# Swaps in a nanobody against a Streptomyces polyketide synthase

The target is a polyketide synthase from Streptomyces: MTEQIDFGSLAPALAFVARLAELHPGLTAPSLTFSGIFPNRVSLCMDSAPEIEAWREALHIPTENVNFSVGADGQMRVGFDAEVSGIEFHAFARFATKQEEAAA

The starting nanobody, numbered sequentially along its chain: QVQLQESGGGLVQAGGSLRLTCALSERNPSIQFMGWFRQPPGKEREFVASLNLRRGSTHYTDSVKGRFTISRDNAENTLYLQMNSLKTEDTAVYYCAAFELRSRSGYGINQYWGQGTQVTVSS

This is the structural model for those sequences.
């Protein structure tokens, strides 16, 4: 049975992300999501694939953690899952196929 | 540069089977994801199946789940799509695709596409 957590339980994850912003001020700001159930989980949603790679490198995440998937709407996604300093990161971005890029 | 070539398409009666093959012209360890897409007559290209080359995980669009199987032979640089219990709705040009994660400069993901192979399922 999953218990709802107090807002204070998010403090370690919030503090860690704030430190990342200080250490890596040139990274593109993602959409950040924190969990009200699992206080050590942080989701990053980014606008493009180059931003995923920049974040992967900044966090020193091995390339083997990168995954590719397809959403229900057929959109391609690239991202990674990794634990850094006790924080579980789930990051992803959508990217366009060459056919979609040519049509634009 | 990697080139992809599909084969195995053709005309088949509903309920039949076909096996599509996608040959890669060379080994590229930076390719991390491969898949099959299809473009039905008069419709946009849609996702069919994918294989994560590092983790081995697969995903399928709902309409083919349980009927299609994606697999790979690493020694032969070949991707397969086994298509069973074919339906007229599966009629499409099928494309093989490969995706390579590169440095963050530029676009970040290289895409390689085949020219497509026609699959026609008659009733």
């Amino acid at each position: 049975m999953t218990e709802q957590i107090d807002f204070g339980s998010l403090a370690p994850a919030l503090a860690f992300v704030a430190r990342l912003a200080e250490l890596h001020p040139g990274l593109t700001a993602p959409s950040l999501t924190f969990s009200g159930i699992f206080p050590n989980r942080v989701s990053l949603c980014m606008d493009s694939a180059p931003e995923i790679e920049a974040w992967r490198e900044a966090l020193h995440i091995p390339t083997e953690n990168v995954n590719f998937s397809v959403g229900a709407d057929g959109q391609m996604r690239v991202g990674f899952d990794a634990e850094v300093s006790g924080i579980e990161f789930h990051a992803f971005a959508r990217f366009a196929t060459k056919q979609e890029e040519a049509a634009a | 540069q990697v080139q992809l070539q599909e084969s195995g398409g053709g005309l088949v009666q509903a309920g039949g089977s076909l096996r599509l093959t996608c040959a890669l012209s060379e080994r590229n360890p930076s390719i991390q994801f491969m898949g099959w897409f299809r473009q039905p007559p008069g419709k946009e290209r849609e996702f069919v199946a994918s294989l994560n080359l590092r983790r081995g995980s697969t995903h399928y669009t709902d309409s083919v789940k349980g009927r299609f199987t994606i697999s790979r032979d690493n020694a032969e640089n070949t991707l397969y799509l086994q298509m069973n219990s074919l339906k007229t709705e599966d009629t499409a040009v099928y494309y093989c695709a490969a995706f390579e994660l590169r440095s963050r400069s530029g676009y970040g993901i290289n895409q390689y596409w085949g020219q497509g192979t026609q699959v026609t399922v008659s009733s």

All structures and binding outcomes here are computed predictions, with no experimental measurements behind them.

Trial 1. F33L + R54K improves predicted binding and becomes the working design. In CDR1, the smaller leucine keeps target F68 but lets go of M76. In CDR2, arginine hydrogen-bonds to target T63 and rests on E64, whereas lysine bonds to the backbone of E64 and V66. Binder N52 also gains a bond to the backbone of target F68, and binder F47 reaches target G74. This trial alone cannot separate the two swaps.

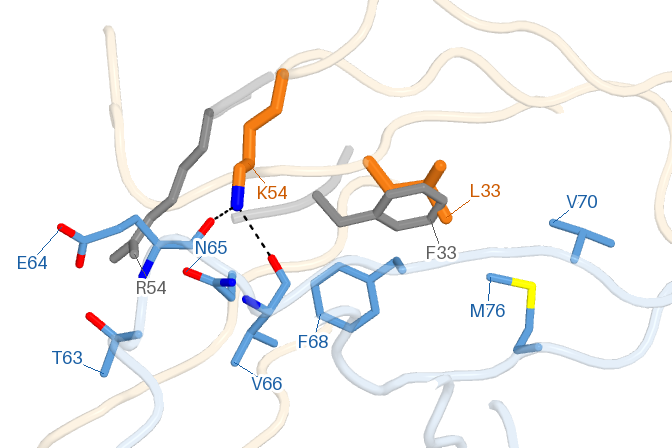
F33L + R54K near target T63, E64, V66, F68 and M76, with old side chains gray, new ones orange and target residues blue. Each close-up shows one of several predicted models, with close polar atoms joined by dashes; the discussion ignores those that don't recur across predictions.

Trial 2. With I109Y, predicted affinity falls sharply. This CDR3 isoleucine sits against a hydrophobic patch formed by target A49, F68, V78 and F95. Tyrosine loses F68, and binder K54 loses its bond to target V66. The larger, polar-tipped ring probably fits the patch poorly.

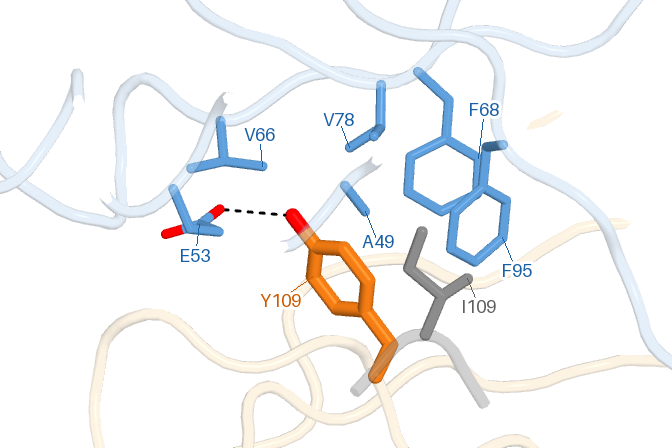
I109Y beside target A49, F68, V78 and F95.

Trial 3. F99L + Q111K ranks far worse. In the working design's CDR3, F99 lies against target F68, M76 and F95, while binder Q111 hydrogen-bonds to the backbone of target A96 and K98. The variant cannot be placed reliably, and losing either the ring or the amide could be responsible.

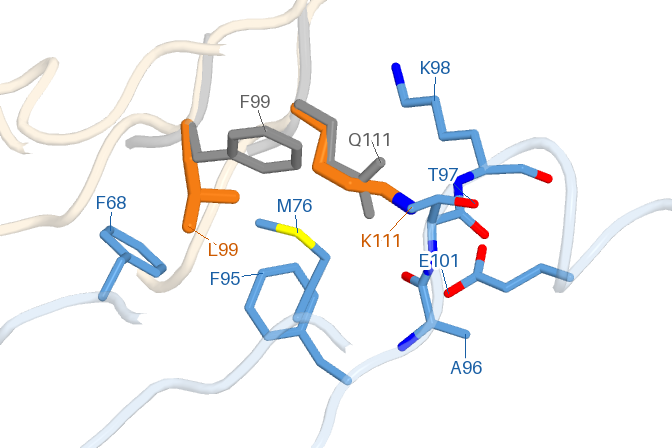
F99L + Q111K laid onto the earlier pose, near target F68, M76, F95, A96 and K98.

Trial 4. N52M greatly reduces predicted binding. The CDR2 asparagine bonds to the backbone of target F68, a job for which a long, nonpolar methionine is ill suited. That may be the cost, although the new contacts are too uncertain to read.

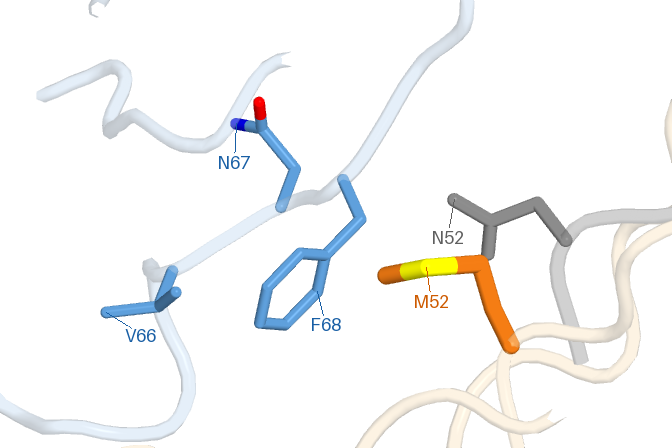
N52M beside target V66, N67 and F68.

Trial 5. The predicted effect of F99R + E100K is strongly negative. Binder E100 only grazes target F68, so the likelier problem is a charge at position 99, facing hydrophobic target F68, M76 and F95. With paired swaps and no dependable pose, that remains an inference.

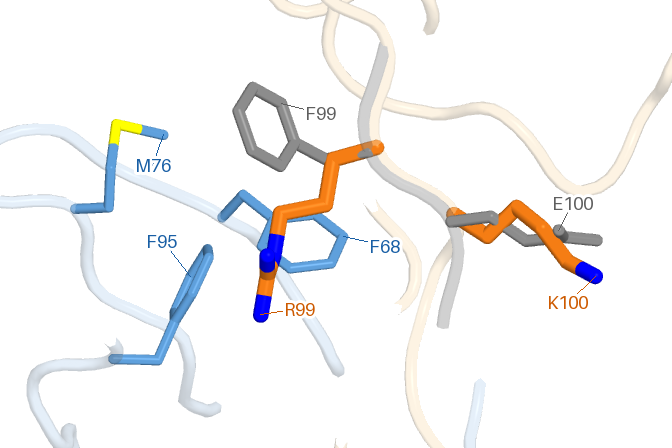
F99R + E100K laid onto the earlier pose, near target F68, M76 and F95.

Trial 6. Predicted affinity is lower with Q32K + L33F + K54I. The restored phenylalanine adds target S69 and M76, but binder position 32 leaves target F68. Isoleucine at 54 has no side-chain donor for the backbone of target E64 and V66, and makes no lasting contact. These losses may outweigh anything the ring adds.

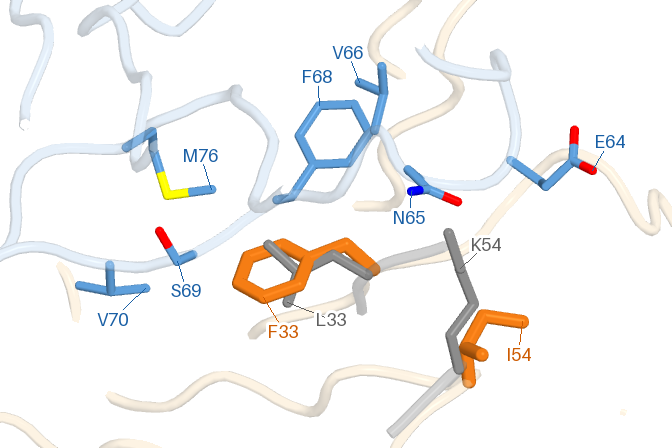
L33F + K54I near target E64, V66, F68, S69 and M76.

Trial 7. K54Y + H59I lowers predicted affinity by a wide margin. Tyrosine leans on target E64 without lysine's backbone bonds, and binder position 59 moves from target V70 to S69. Binder N52 loses its backbone bond too, suggesting that CDR2's polar attachment has loosened.

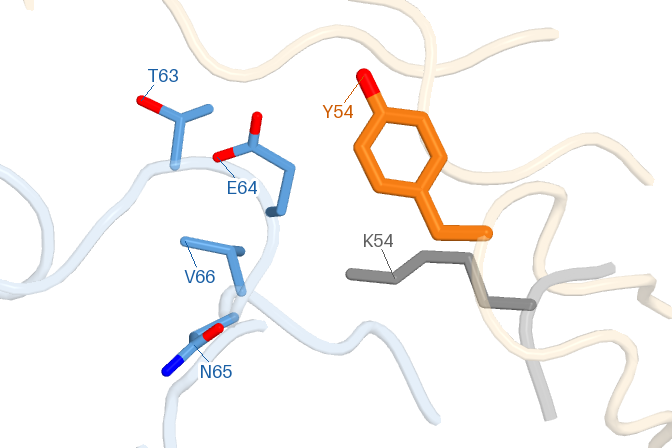
K54Y beside target T63, E64, N65 and V66.

Trial 8. G106E ranks worse. The CDR3 glycine just brushes target E53, and glutamate finds no stable partner, perhaps because like charges repel. Binder Y107 gains a hydrogen bond to target E57, but binder K54 loses its bond to target V66.

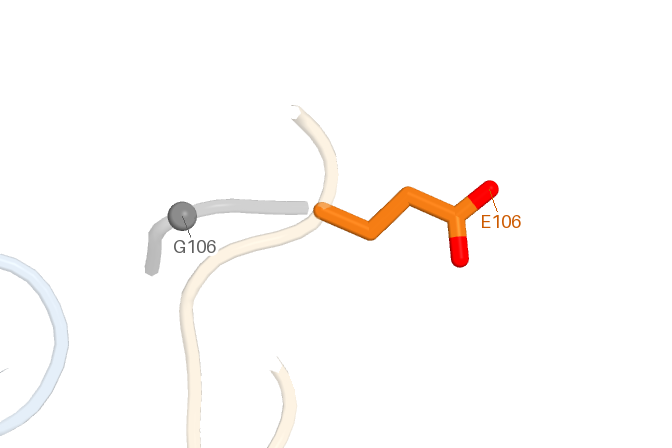
G106E with the old binder laid onto the new pose and no target residue close enough to draw.

Trial 9. Predicted binding is reduced by N52D + F99W + E100W. Tryptophan at 99 keeps target F68, M76 and F95, while the one at 100 stays marginal. Aspartate gives up the bond to the backbone of target F68, and binder K54 releases target V66. New contacts elsewhere, including a bond from binder Q32 to target V66, apparently do not compensate.

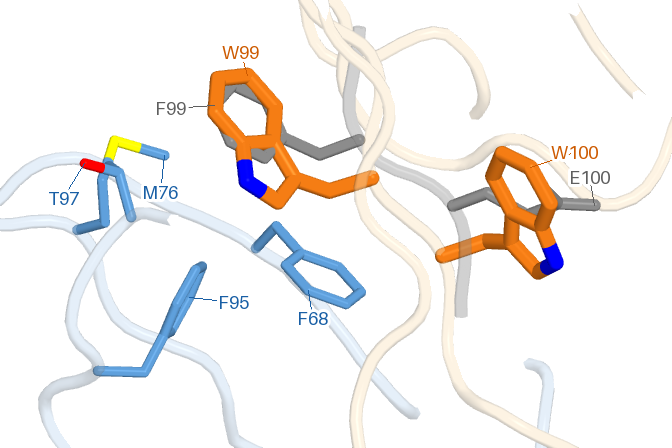
F99W + E100W near target F68, M76, F95 and T97.

Trial 10. L33Y has a negative predicted effect. Like phenylalanine, tyrosine reaches beyond target F68 to S69 and M76, but binder N52 and K54 lose their bonds to the backbone of target F68 and E64, respectively. A ring here may buy local packing at the expense of the fit of CDR2.

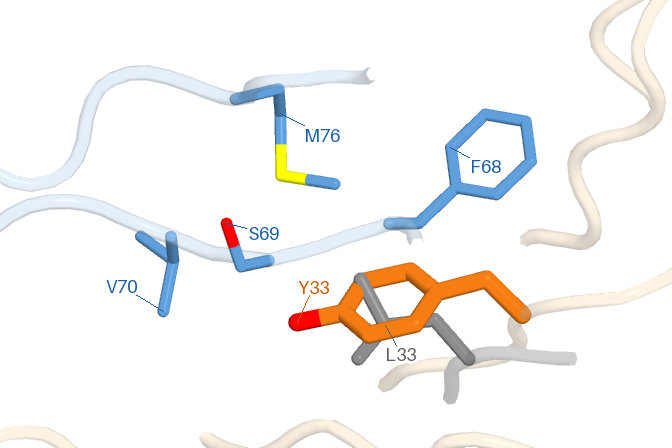
L33Y beside target F68, S69, V70 and M76.

Trial 11. Predicted affinity falls steeply with S50G. This CDR2 serine hardly meets target V70, yet the variant has no trustworthy pose. The contacts do not explain this; glycine may make the base of the loop too flexible.

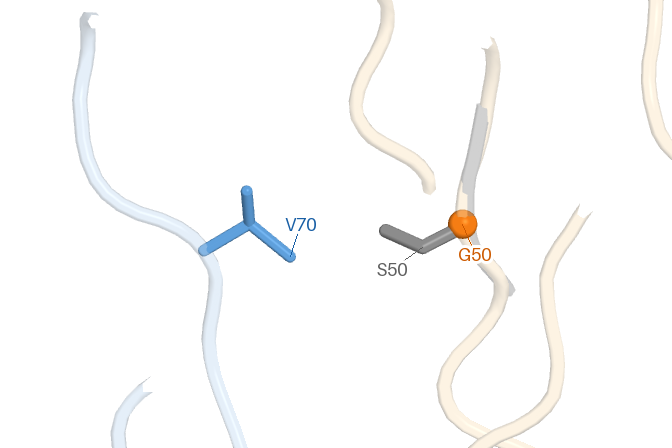
S50G laid onto the earlier pose, beside target V70.

Trial 12. Q111D ranks far worse. Glutamine lies along target T97 and K98 and bonds to the backbone of A96 and K98. Aspartate is shorter and its side chain cannot donate a hydrogen bond, which plausibly explains why no convincing complex emerges.

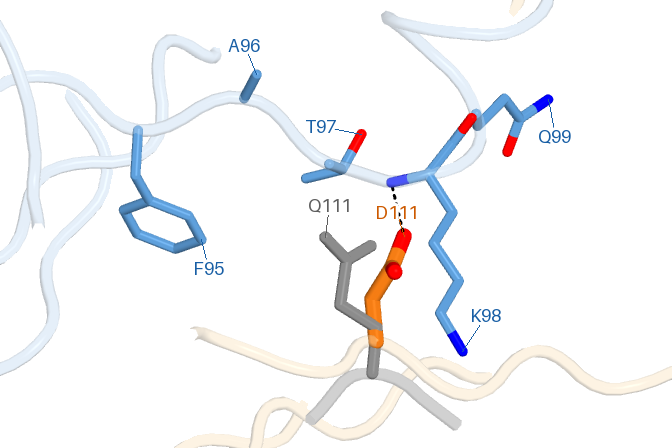
Q111D beside target A96, T97 and K98.

Trial 13. R55G + Y107F reduces predicted binding. Locally little changes: binder position 55 stays peripheral, and either ring at 107 rests on target P50. However, binder N52 and K54 lose bonds to the backbone of target F68 and E64, so the glycine may be unsettling CDR2.

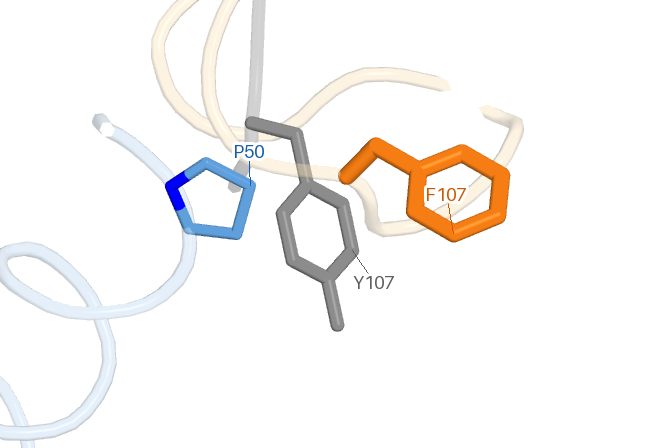
Y107F beside target P50.

Trial 14. With K54R, predicted affinity rises, and this becomes the working design. Arginine keeps the bonds to the backbone of target E64 and V66 and also packs against E64. Binder R104 and Y107 pick up target T63 and A49, respectively. Only F33L now differs from the start, so the leucine is favorable by itself and probably accounts for the gain in trial 1.

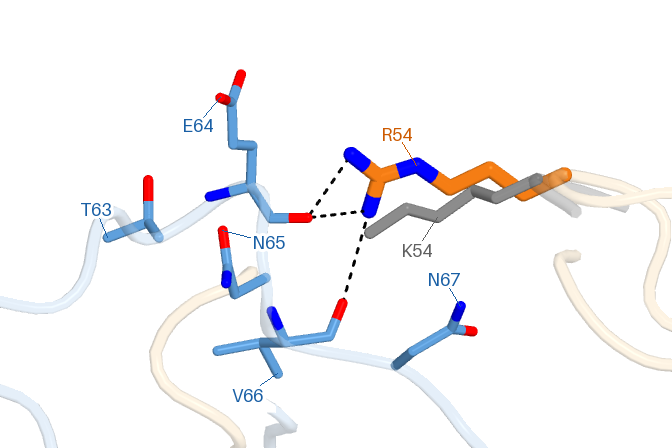
K54R beside target T63, E64, V66 and N67.

Trial 15. Predicted affinity is lower with I109R. Isoleucine covers target F68, V78 and F95, whereas arginine holds no consistent contact and the binder shifts on the target. As with tyrosine, a bulkier and more polar residue seems unsuited to this patch.

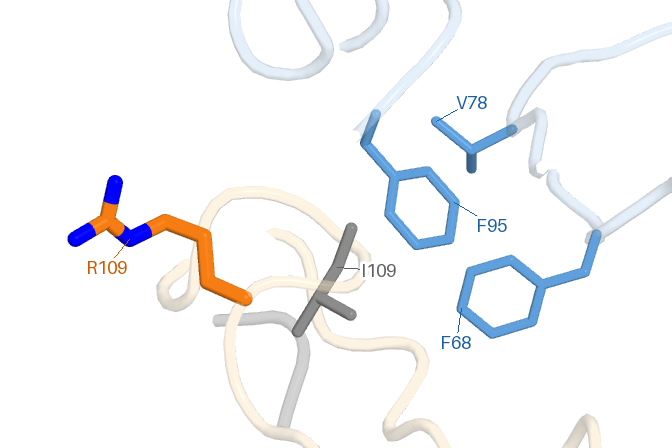
I109R beside target F68, V78 and F95.

Trial 16. R54K + I109P sharply reduces predicted binding, leaving the binder's placement uncertain. Lysine at 54 has already proved compatible with a defined interface, so suspicion falls on proline, which could distort CDR3 and forfeit isoleucine's packing against target F68, V78 and F95.

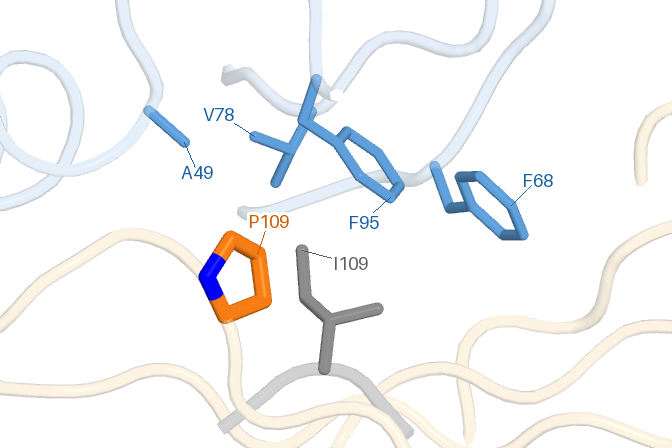
I109P near target A49, F68, V78 and F95.

Trial 17. R54K + S103T + Y107L ranks better, and all three swaps enter the working design. Where tyrosine meets only target A49, leucine nestles among A49, I52, E53 and V66. Threonine reaches target T63, which serine does not, as binder R104 releases it. Lysine keeps the backbone bonds but loses the packing on target E64, and binder R55 gains a salt bridge to target D81. Leucine's broader packing is an attractive explanation, but no trial isolates it.

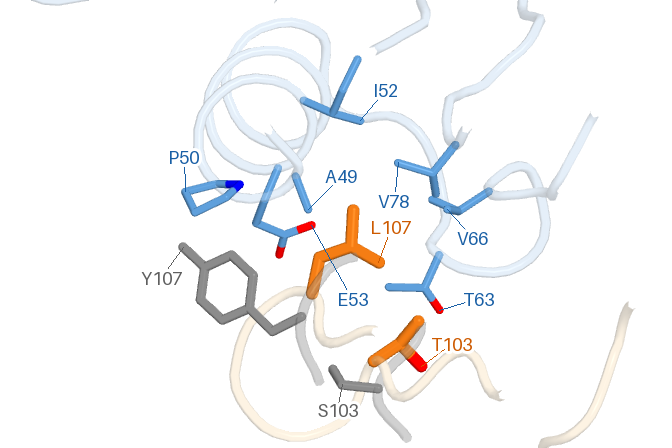
S103T + Y107L near target A49, I52, E53, T63 and V66.

Trial 18. The predicted effect of L33I + F99I is strongly negative. Both outgoing residues contact target F68 and M76, and the phenylalanine also reaches target F95. The variant yields no reliable contacts to compare, but since both swaps stay hydrophobic, side-chain shape probably matters at one or both sites.

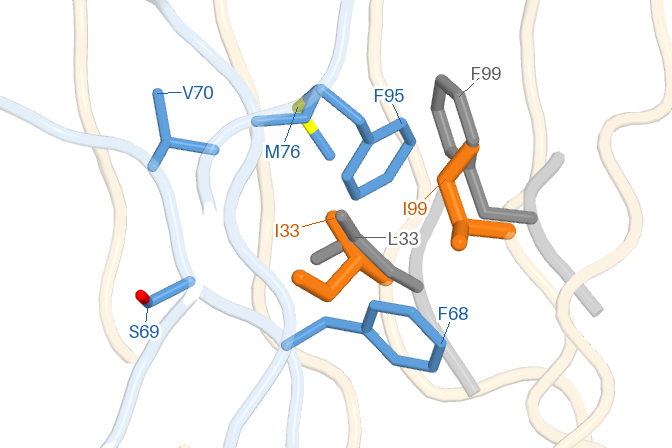
L33I + F99I near target F68, M76 and F95.

Trial 19. Q111F gives much lower predicted affinity and no well-defined pose. A phenyl ring cannot reproduce glutamine's bonds to the backbone of target A96 and K98. Together with Q111D, this suggests that the site needs the amide's reach and hydrogen bonding.

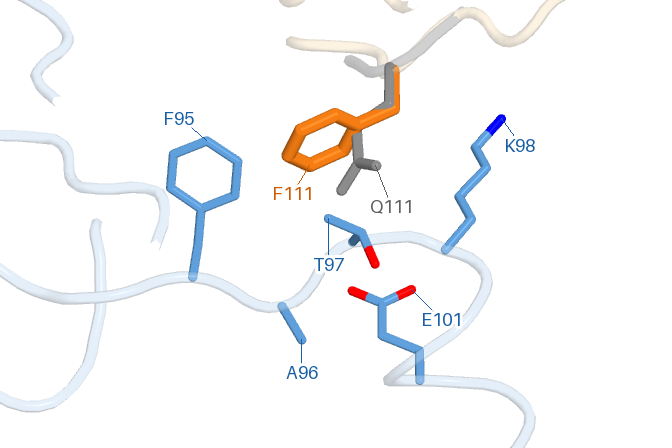
Q111F laid onto the earlier pose, near target A96, T97 and K98.

The best design overall comes from trial 17. It carries F33L + R54K + S103T + Y107L, ranks far better than the start and has a confidently predicted interface: QVQLQESGGGLVQAGGSLRLTCALSERNPSIQLMGWFRQPPGKEREFVASLNLKRGSTHYTDSVKGRFTISRDNAENTLYLQMNSLKTEDTAVYYCAAFELRTRSGLGINQYWGQGTQVTVSS

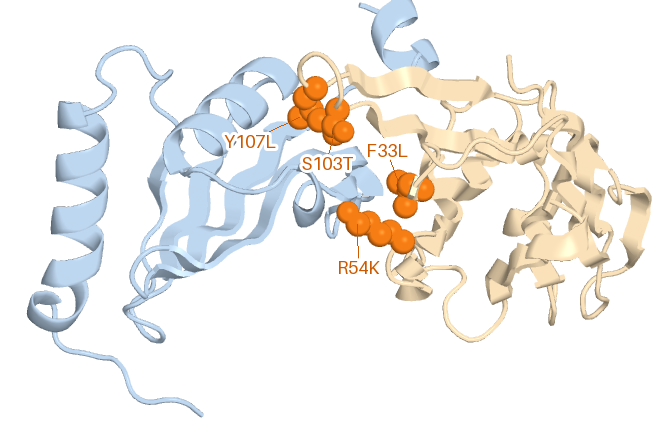
The whole final complex, with the target pale blue, the binder pale orange and the side chains changed from the start as orange spheres.

The predictions favor a binder that covers target F68, M76, V78 and F95 with well-fitted hydrophobic side chains: phenylalanine at 99, isoleucine at 109 and leucine rather than a ring at 33. Binder L107 and T103, favored as part of a combined change, extend the packing to target I52, E53, V66 and T63.

Around that core, they favor hydrogen bonds to the target's backbone, from asparagine at 52, glutamine at 111 and arginine or lysine at 54, with arginine ahead in the only direct comparison. Binder R55 adds a salt bridge to target D81. Framework residues F37, R45, F47 and W113 also meet the target, though no trial tests them.

The changes to avoid, by these predictions, are tyrosine or arginine at binder position 109, replacement of the amides at 52 and 111, glycine at 50, glutamate at 106 and probably loss of the ring at 99. Added contacts do not appear to pay when they cost CDR2 its hydrogen bonds to the target's backbone.